Substitutions in a nanobody designed against a DUF3293 protein

The target was a DUF3293 domain-containing protein from Pseudoxanthomonas.

Target sequence: MAQNSIPSGAPSTQALLEAYLAAVYRVELDDGTTLPLHVGQPAPAALERAMPATAWTLVTAWNPQSVPRSGAANDAADAMLRAELDALGLAKLRAGGGSDDGDWEERGWLVAGLDAAAADALARRYGQAGILHWAQGQPVRLRMYRPRPGGDATPHVDWPLL

Starting nanobody, numbered sequentially along the chain: EVQLVESGGGVVQPGRSLRLSCAASGFELSDFRMHWVRQAPGKGLEWIGNIGYRGATNYNPSLKSLVTISRDDSTNTLYLQMNSLRAEDTAIYYCAREDQLSWEPDDLDALGYWGKGTLVTVSS

Predicted starting complex, target first:
């Protein structure tokens, strides 16, 4: 389980930021259709209609701090996250994100109804370096749980206090 | 470890029905999009259909009237029901787990774990 400190071998904040901004995020709707999310763009209207909410969060339990671990460990953590979301009674859809070329892929959940503070707490509990979170009427945003690199002014990125 | 084990294959007469099973271990079936794929002798892989996280099914249009995919979450088992079987349905039938969330339902490149398959022979 990831700790508050960054483990040895974790990618740099700059490398993670670049990877997360370039990633293609995907959400499976109830009818089996897969729709994209992109940081800085509005979410597809079909997604927001299928899952009405004041805010949405895309979160994973895989690879805390982006340090690779076994598929079994990732599957177990994903099931724990799913069970936690079910216990909260929150609507959710299967989601994932990864590189265009398929070099990496992580599975997670799109969750309706978390405010930013609750989303941050969830992400930190699972040791995540970043999540997506946006409010109705706003584009998709990236939230980073690392110290903000000096001089970074990347739009649509939030740097909550650690 | 992730394992998928198909069963229920064998010799069946034309016009009959057959239900195949896929026992999954090492993961919860309902957390993944799951697929059935077949390969007839001397032919390539043919996608049959899938069942999504929320239970929606998609089928190869040429097979849609003949097949039904279902799952039983309490036994972690995926099923393929096949009806009105024909000789051309003779094939090895595989279940597979989608590891990359694919854009197209029949994208076989998204399937990271496959069972060993079960042979169905439709013969008089």
């Amino acid at each position: 389980m990831a700790q508050n400190s960054i483990p040895s071998g974790a990618p740099s904040t700059q490398a993670l930021l670049e990877a997360y901004l370039a990633a293609v995020y995907r959400v499976e709707l109830d009818d089996g259709t897969t729709l994209p999310l992109h940081v800085g763009q509005p979410a597809p209207a079909a997604l927001e209609r299928a899952m009405p909410a004041t805010a949405w969060t895309l979160v994973t339990a895989w690879n805390p701090q982006s340090v690779p671990r076994s598929g079994a460990a990732n599957d177990a953590a994903d099931a724990m996250l799913r069970a936690e979301l079910d216990a909260l009674g929150l609507a959710k859809l299967r989601a994932g994100g990864g590189s265009d070329d398929g070099d990496w892929e992580e599975r997670g959940w799109l969750v309706a109804g978390l405010d930013a503070a609750a989303a941050d707490a969830l992400a930190r509990r699972y040791g995540q370096a970043g999540i997506l979170h946006w409010a109705q009427g706003q584009p998709v945003r990236l939230r980073m749980y690392r110290p903000r690199p000096g001089g970074d002014a990347t739009p649509h990125v939030d740097w909550p206090l650690l | 470890e992730v394992q998928l084990v198909e069963s229920g294959g064998g010799v069946v007469q034309p016009g009959r029905s057959l239900r195949l099973s896929c026992a999954a271990s090492g993961f919860e079936l309902s957390d993944f999009r799951m697929h059935w794929v077949r390969q007839a002798p001397g032919k390539g892989l043919e996608w049959i259909g899938n069942i999504g996280y929320r239970g929606a099914t998609n089928y190869n249009p040429s097979l849609k009237s003949l097949v039904t995919i279902s799952r039983d979450d309490s036994t972690n088992t995926l099923y393929l029901q096949m009806n009105s079987l024909r000789a051309e349905d003779t094939a090895i039938y595989y279940c597979a787990r989608e590891d990359q969330l694919s854009w197209e339902p029949d994208d076989l490149d998204a399937l990271g774990y496959w069972g060993k398959g079960t042979l169905v022979t439709v013969s008089s």

All structures and effects on binding described here were predicted by a model, and none was measured in the laboratory.

The first variant, S102D+W103F, scored far below the starting design. In the binder's CDR3, Ser102 had made a backbone hydrogen bond to target Thr34, while Trp103 lay against target Val24, Arg26, Thr34, Leu35 and Pro36. The variant added a negative charge beside a smaller aromatic ring, but it could not be placed reliably on the target, so the effects of the two changes could not be separated.

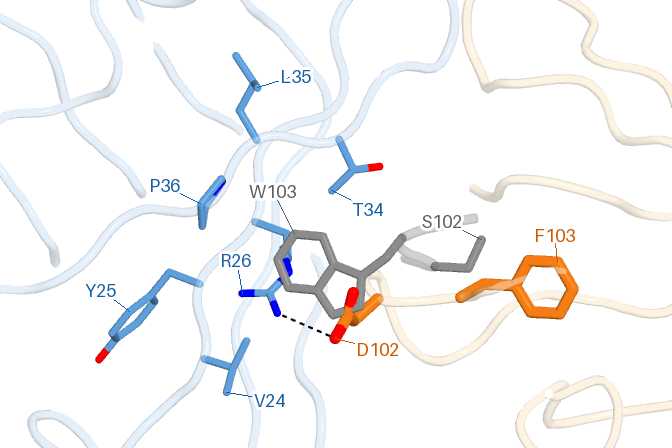
S102D+W103F beside target Val24, Arg26, Thr34 and Pro36, with old side chains in gray, new ones in orange and target residues in blue. Throughout, dashed lines are the polar contacts of just the one model drawn; the text goes by what most predictions agree on, which may be fewer bonds.

E28T+G52A was predicted to strengthen binding and became the running best. Binder Glu28, in CDR1, had only grazed Arg82 on a target helix, whereas threonine formed a hydrogen bond with it. In CDR2, Ala52 kept glycine's marginal contact with target Glu28 and also brushed target Gly32. The new hydrogen bond or a snugger fit of the added methyl group may have helped, although neither was tested alone.

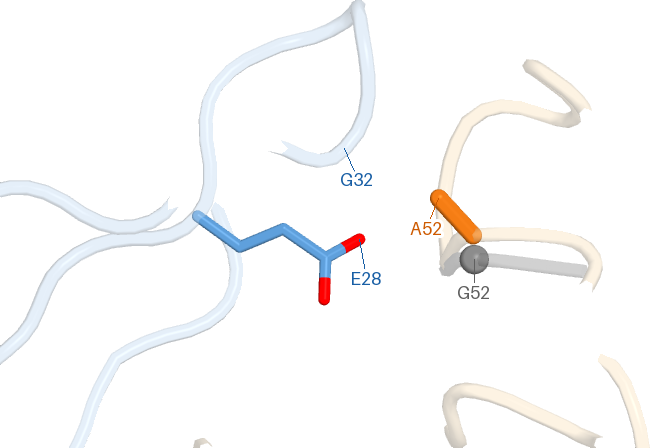
G52A with target Glu28 and Gly32.

With A52L+A56F, predicted affinity fell sharply. Binder Ala52 had sat just within reach of target Glu28 and Gly32, and Ala56 had rested on Asp31 in a target loop. No dependable complex emerged, possibly because this acidic stretch could not accommodate both bulky hydrophobic side chains.

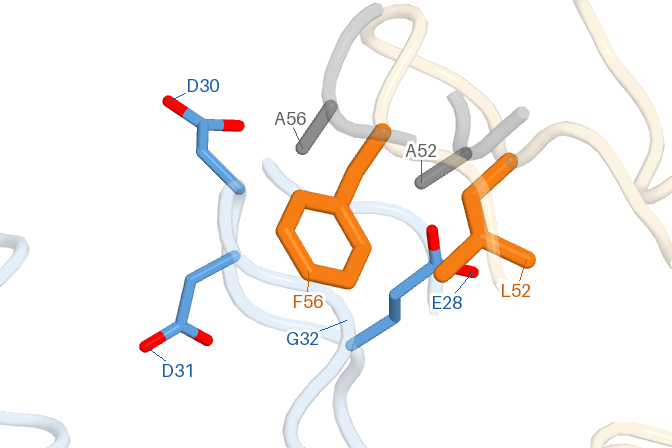
A52L+A56F with target Glu28, Asp30, Asp31 and Gly32.

R33T+R54T was predicted to impair binding severely. Arg33 in CDR1 had formed a salt bridge with target Glu28 and hydrogen bonds with target Thr34 and the Gly32 backbone. Arg54 in CDR2 had paired with target Asp30 and bonded to the backbone of target Lys92. Short, neutral threonines offered neither the reach nor the charge of arginine, which may explain why the binder's position became uncertain.

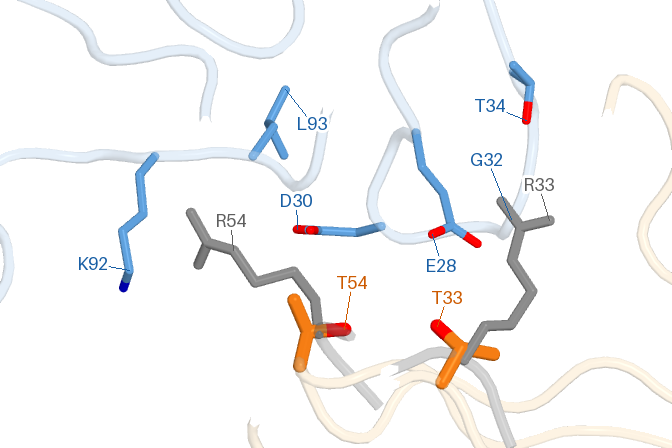
R33T+R54T with target Glu28, Asp30, Gly32, Thr34 and Lys92.

R33N+E98N scored far below the running best. It removed the arginine that paired with target Glu28 and replaced Glu98 in CDR3, which had made a backbone hydrogen bond to target Arg107. The model found no convincing arrangement. Loss of Arg33 was shared with the preceding variant and was a plausible cause, though a second substitution accompanied it each time.

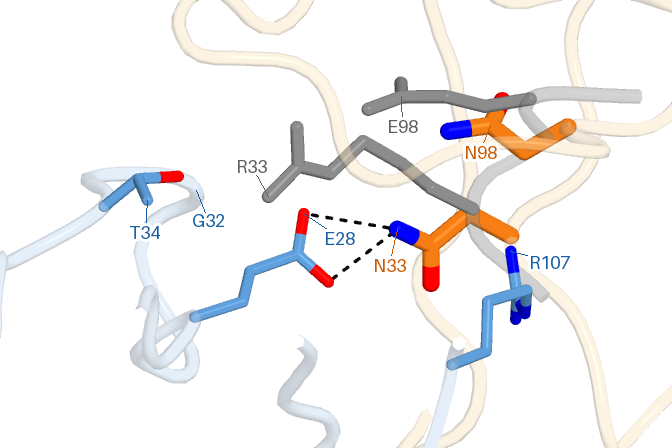
R33N+E98N with target Glu28, Gly32, Thr34 and Arg107.

Y53F+Q100M left predicted affinity about unchanged and was not carried forward. In CDR2, Phe53 lacked the tyrosine's hydrogen bond to target Lys92, but preserved its backbone bond to target Glu28 and its packing against Arg94 and Trp109. In CDR3, Met100 lay against target Glu105 as glutamine had. Both the tyrosine hydroxyl and the glutamine amide therefore appeared dispensable.

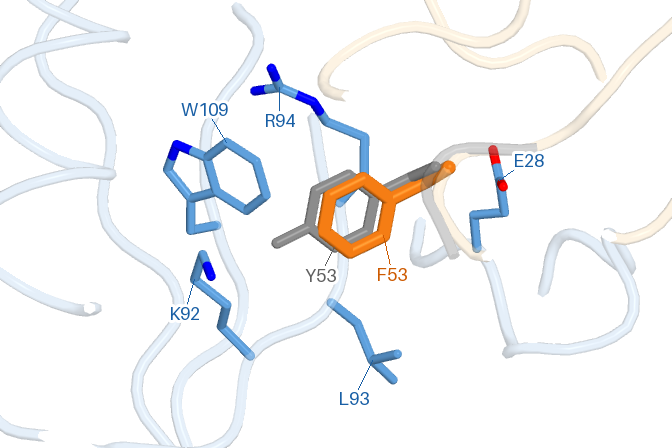
Y53F with target Glu28, Lys92, Arg94 and Trp109.

D31S+W103Y was expected to hurt binding greatly. Binder Asp31, in CDR1, lay near the similarly charged target Asp78, but had formed a salt bridge with Arg82, a backbone hydrogen bond to Arg94 and a packing contact with Trp109. Serine could not supply that charge pair, while tyrosine brought a hydroxyl to the position facing target Val24, Leu35 and Pro36. Either change could have contributed, and the modelled complex was too uncertain to distinguish them.

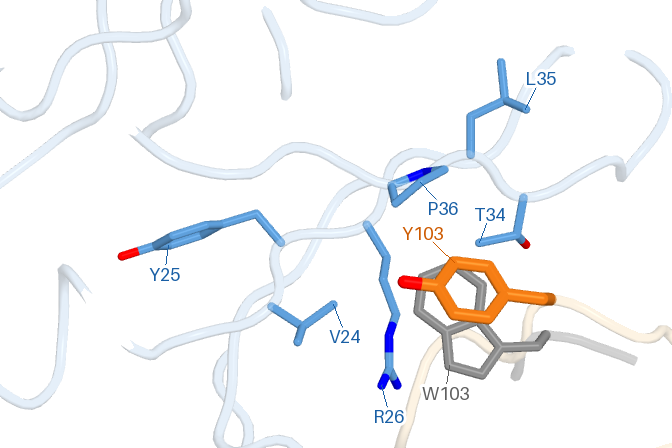
W103Y with target Val24, Arg26, Thr34, Leu35 and Pro36.

For R54L+R97N, the prediction was much weaker binding. The variant removed the charges that had paired binder Arg54 with target Asp30, and Arg97 in CDR3 with Asp75 on a target helix. It yielded no trustworthy binding geometry, suggesting that the interface tolerated the joint replacement of these arginines poorly.

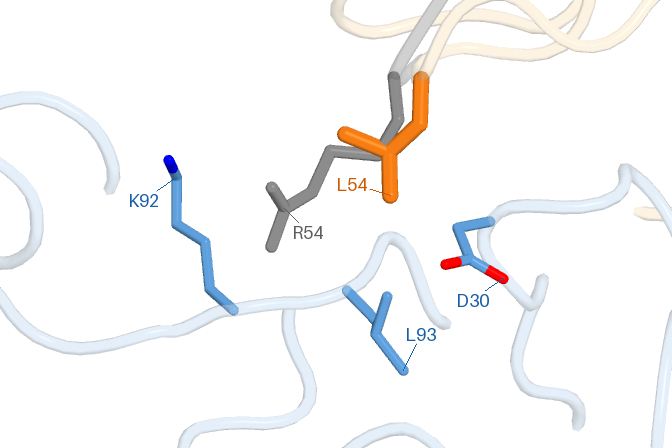
R54L with target Asp30, Lys92 and Leu93.

D31S+Y53F scored far below the running best. The new contacts could not be assigned with confidence, but Y53F had been tolerated earlier alongside Q100M, whereas D31S had now appeared in two large declines. This pointed to binder Asp31, and probably its salt bridge with target Arg82, as the more important loss.

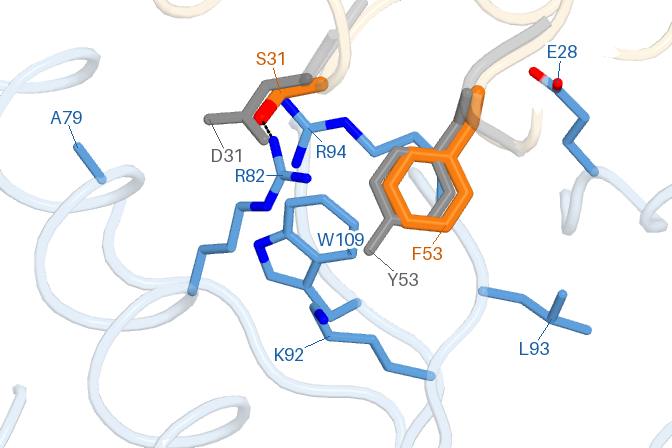
D31S+Y53F with target Glu28, Arg82, Lys92, Arg94 and Trp109.

F32Y+R54S scored about level with the running best, which was retained. Tyr32 in CDR1 kept phenylalanine's packing against target Arg107 and added a hydrogen bond to Asp75. Ser54 gave up the salt bridge with target Asp30 and the bond to Lys92, but still touched Asp30 and made backbone-mediated hydrogen bonds with it and target Glu28. Elsewhere, binder Asp31 gained a backbone bond to target Arg107 as Glu98 and Asp99 lost theirs, and binder Tyr53 lost its bond to Lys92. These changes may have offset one another, and Arg54 was not essential in this setting.

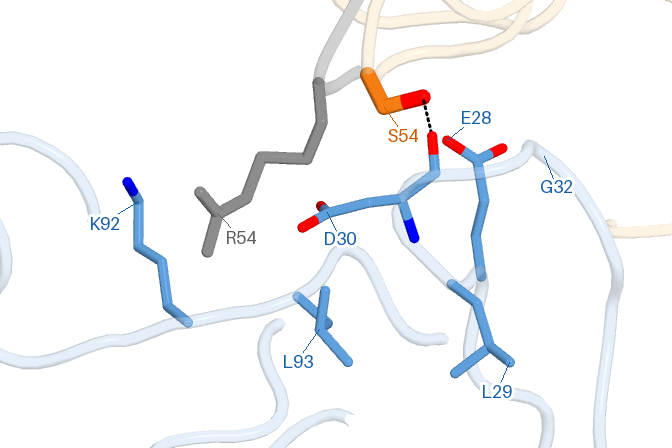
R54S with target Glu28, Asp30, Gly32 and Lys92.

Y53R+W103F was predicted to improve binding and became the running best. Arg53 kept the backbone bond to target Glu28 and the packing against Trp109, though not against Arg94. It also bonded to the backbone of target Lys92, despite that residue's like charge. Binder Arg54 lost its own bond to that backbone, and binder Asp31 was no longer close to target Asp78. Phe103 covered the same target residues as tryptophan, so a single ring seemed sufficient there. The gain could not be assigned to either substitution, but it made S102D the likelier cause of the first variant's decline.

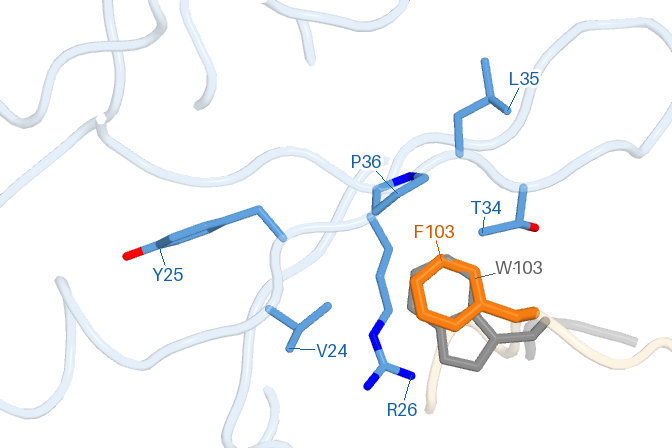
W103F with target Val24, Arg26, Thr34, Leu35 and Pro36.

With R53V+N58Q, predicted affinity rose, and both substitutions were carried forward. Val53 retained the backbone bond to target Glu28 and packed against Glu28 and Arg94, giving up the contacts with Lys92 and Trp109. Gln58 in CDR2 lightly touched target Gly32, where asparagine had made no consistent contact. Removing a positive charge beside Lys92 and fitting a compact side chain against the target strands may have helped, even though binder Asp31 again lay near target Asp78. A contribution from Gln58 could not be excluded.

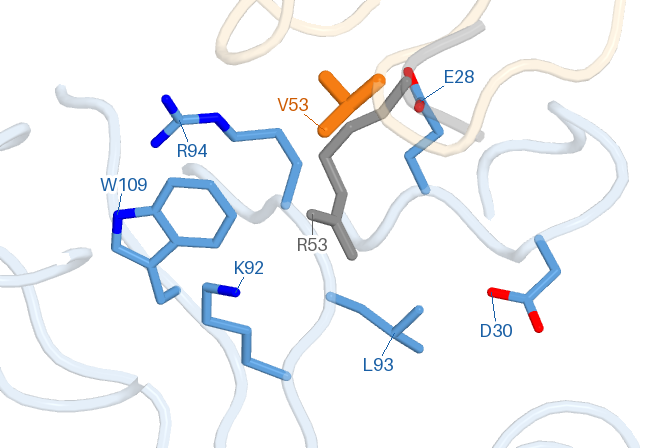
R53V with target Glu28, Lys92, Arg94 and Trp109.

Q58L+F103I was predicted to weaken binding. Leu58 lost the slight contact with target Gly32. Ile103 still met target Arg26, Thr34 and Pro36 but no longer reached Val24 or Leu35, although binder Ala52 now packed against target Glu28. The smaller, branched side chain probably covered its patch less well than a flat ring, with the change at position 58 possibly adding to the cost.

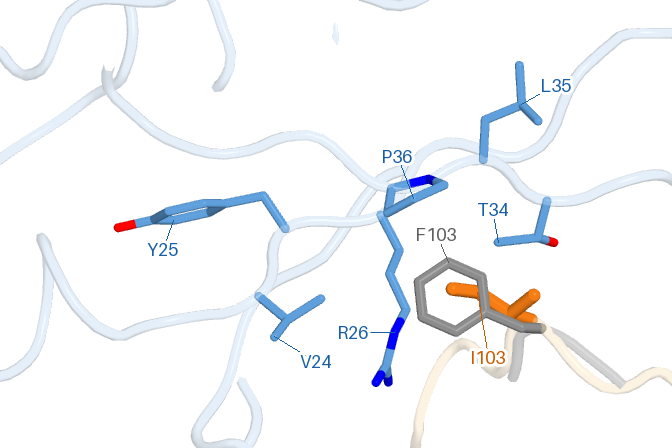
F103I with target Val24, Arg26, Thr34, Leu35 and Pro36.

R54N+F103Y scored far below the running best. Asn54 replaced the salt bridge to target Asp30 with a hydrogen bond and lacked the bond to the Lys92 backbone, which Arg54 had again made in the running best. Tyr103 kept most of the ring's contacts but lost target Val24. Because serine had been tolerated at position 54 and both Tyr103 variants had fared badly, the tyrosine hydroxyl was a reasonable suspect. These modest contact changes did not fully explain the size of the fall.

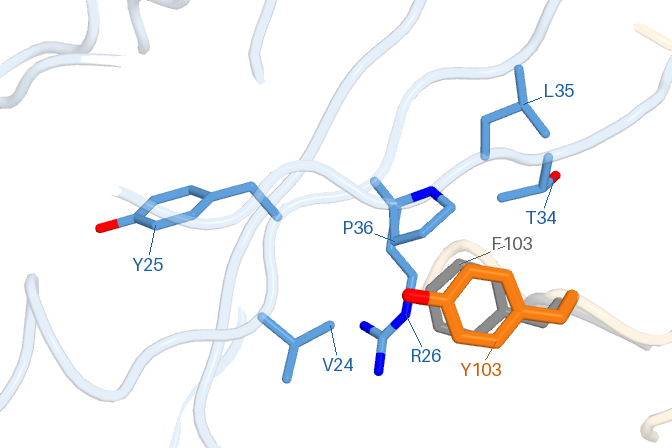
F103Y with target Val24, Arg26, Thr34, Leu35 and Pro36.

D31Q+L101Y brought a large fall in predicted affinity. Gln31 still touched target Arg82 and bonded to Arg94 and Arg107, but formed no salt bridge. Leu101 in CDR3 had nestled among target Arg26, Thr34, Arg94 and Ala95, whereas tyrosine packed against and hydrogen-bonded to Arg26 and Arg107. Binder Arg33 also lost its packing against target Glu28, Arg97 its salt bridge with Asp75, and Glu98 its backbone bond to Arg107. The new hydrogen bonds apparently did not compensate for the lost charge pairs and packing.

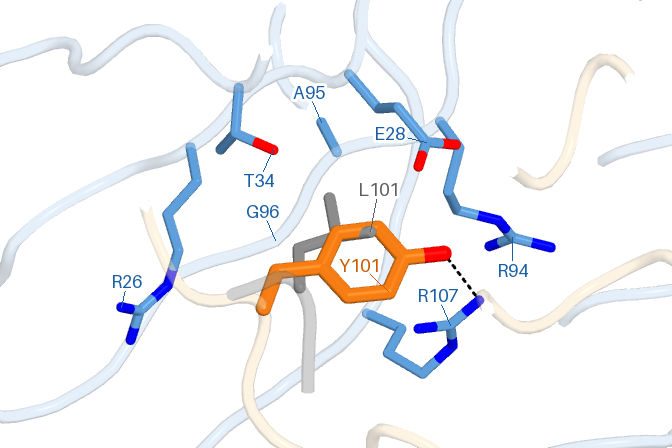
L101Y with target Arg26, Thr34, Arg94, Ala95 and Arg107.

The best design overall came from the R53V+N58Q variant. It carried E28T+G52A+Y53V+N58Q+W103F relative to the starting nanobody, scored far above it and had a confidently predicted interface.

Final sequence: EVQLVESGGGVVQPGRSLRLSCAASGFTLSDFRMHWVRQAPGKGLEWIGNIAVRGATQYNPSLKSLVTISRDDSTNTLYLQMNSLRAEDTAIYYCAREDQLSFEPDDLDALGYWGKGTLVTVSS

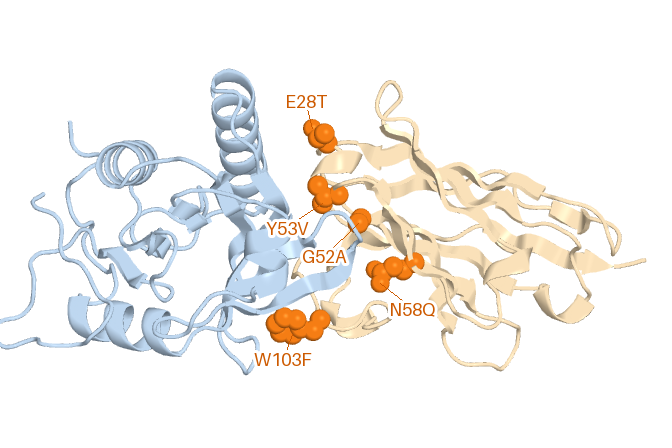
The whole final complex, with the target in pale blue, the binder in pale orange and side chains that differ from the start as orange spheres.

Taken together, the predictions favored a binder that matched the target's charges and packed closely against its strands, although paired substitutions left each individual preference an inference. The best-supported charge pairs were binder Asp31 with target Arg82 and binder Arg33 with target Glu28. Binder Arg97 and Arg54 added salt bridges to target Asp75 and Asp30, though serine could replace Arg54 alongside F32Y. In CDR3, the favored residues were leucine at 101, serine at 102 against target Thr34, and a nonpolar aromatic ring at 103 spanning target Val24, Leu35 and Pro36. In CDR2, they were the compact Ala52, Val53 and Ala56, with Gln58 and the CDR1 residue Thr28 as polar accompaniments. The changes to avoid, according to the predictions, were neutralizing binder positions 31 or 33, enlarging 52 and 56 together, and introducing aspartate at 102, tyrosine at 101 or 103, or isoleucine at 103.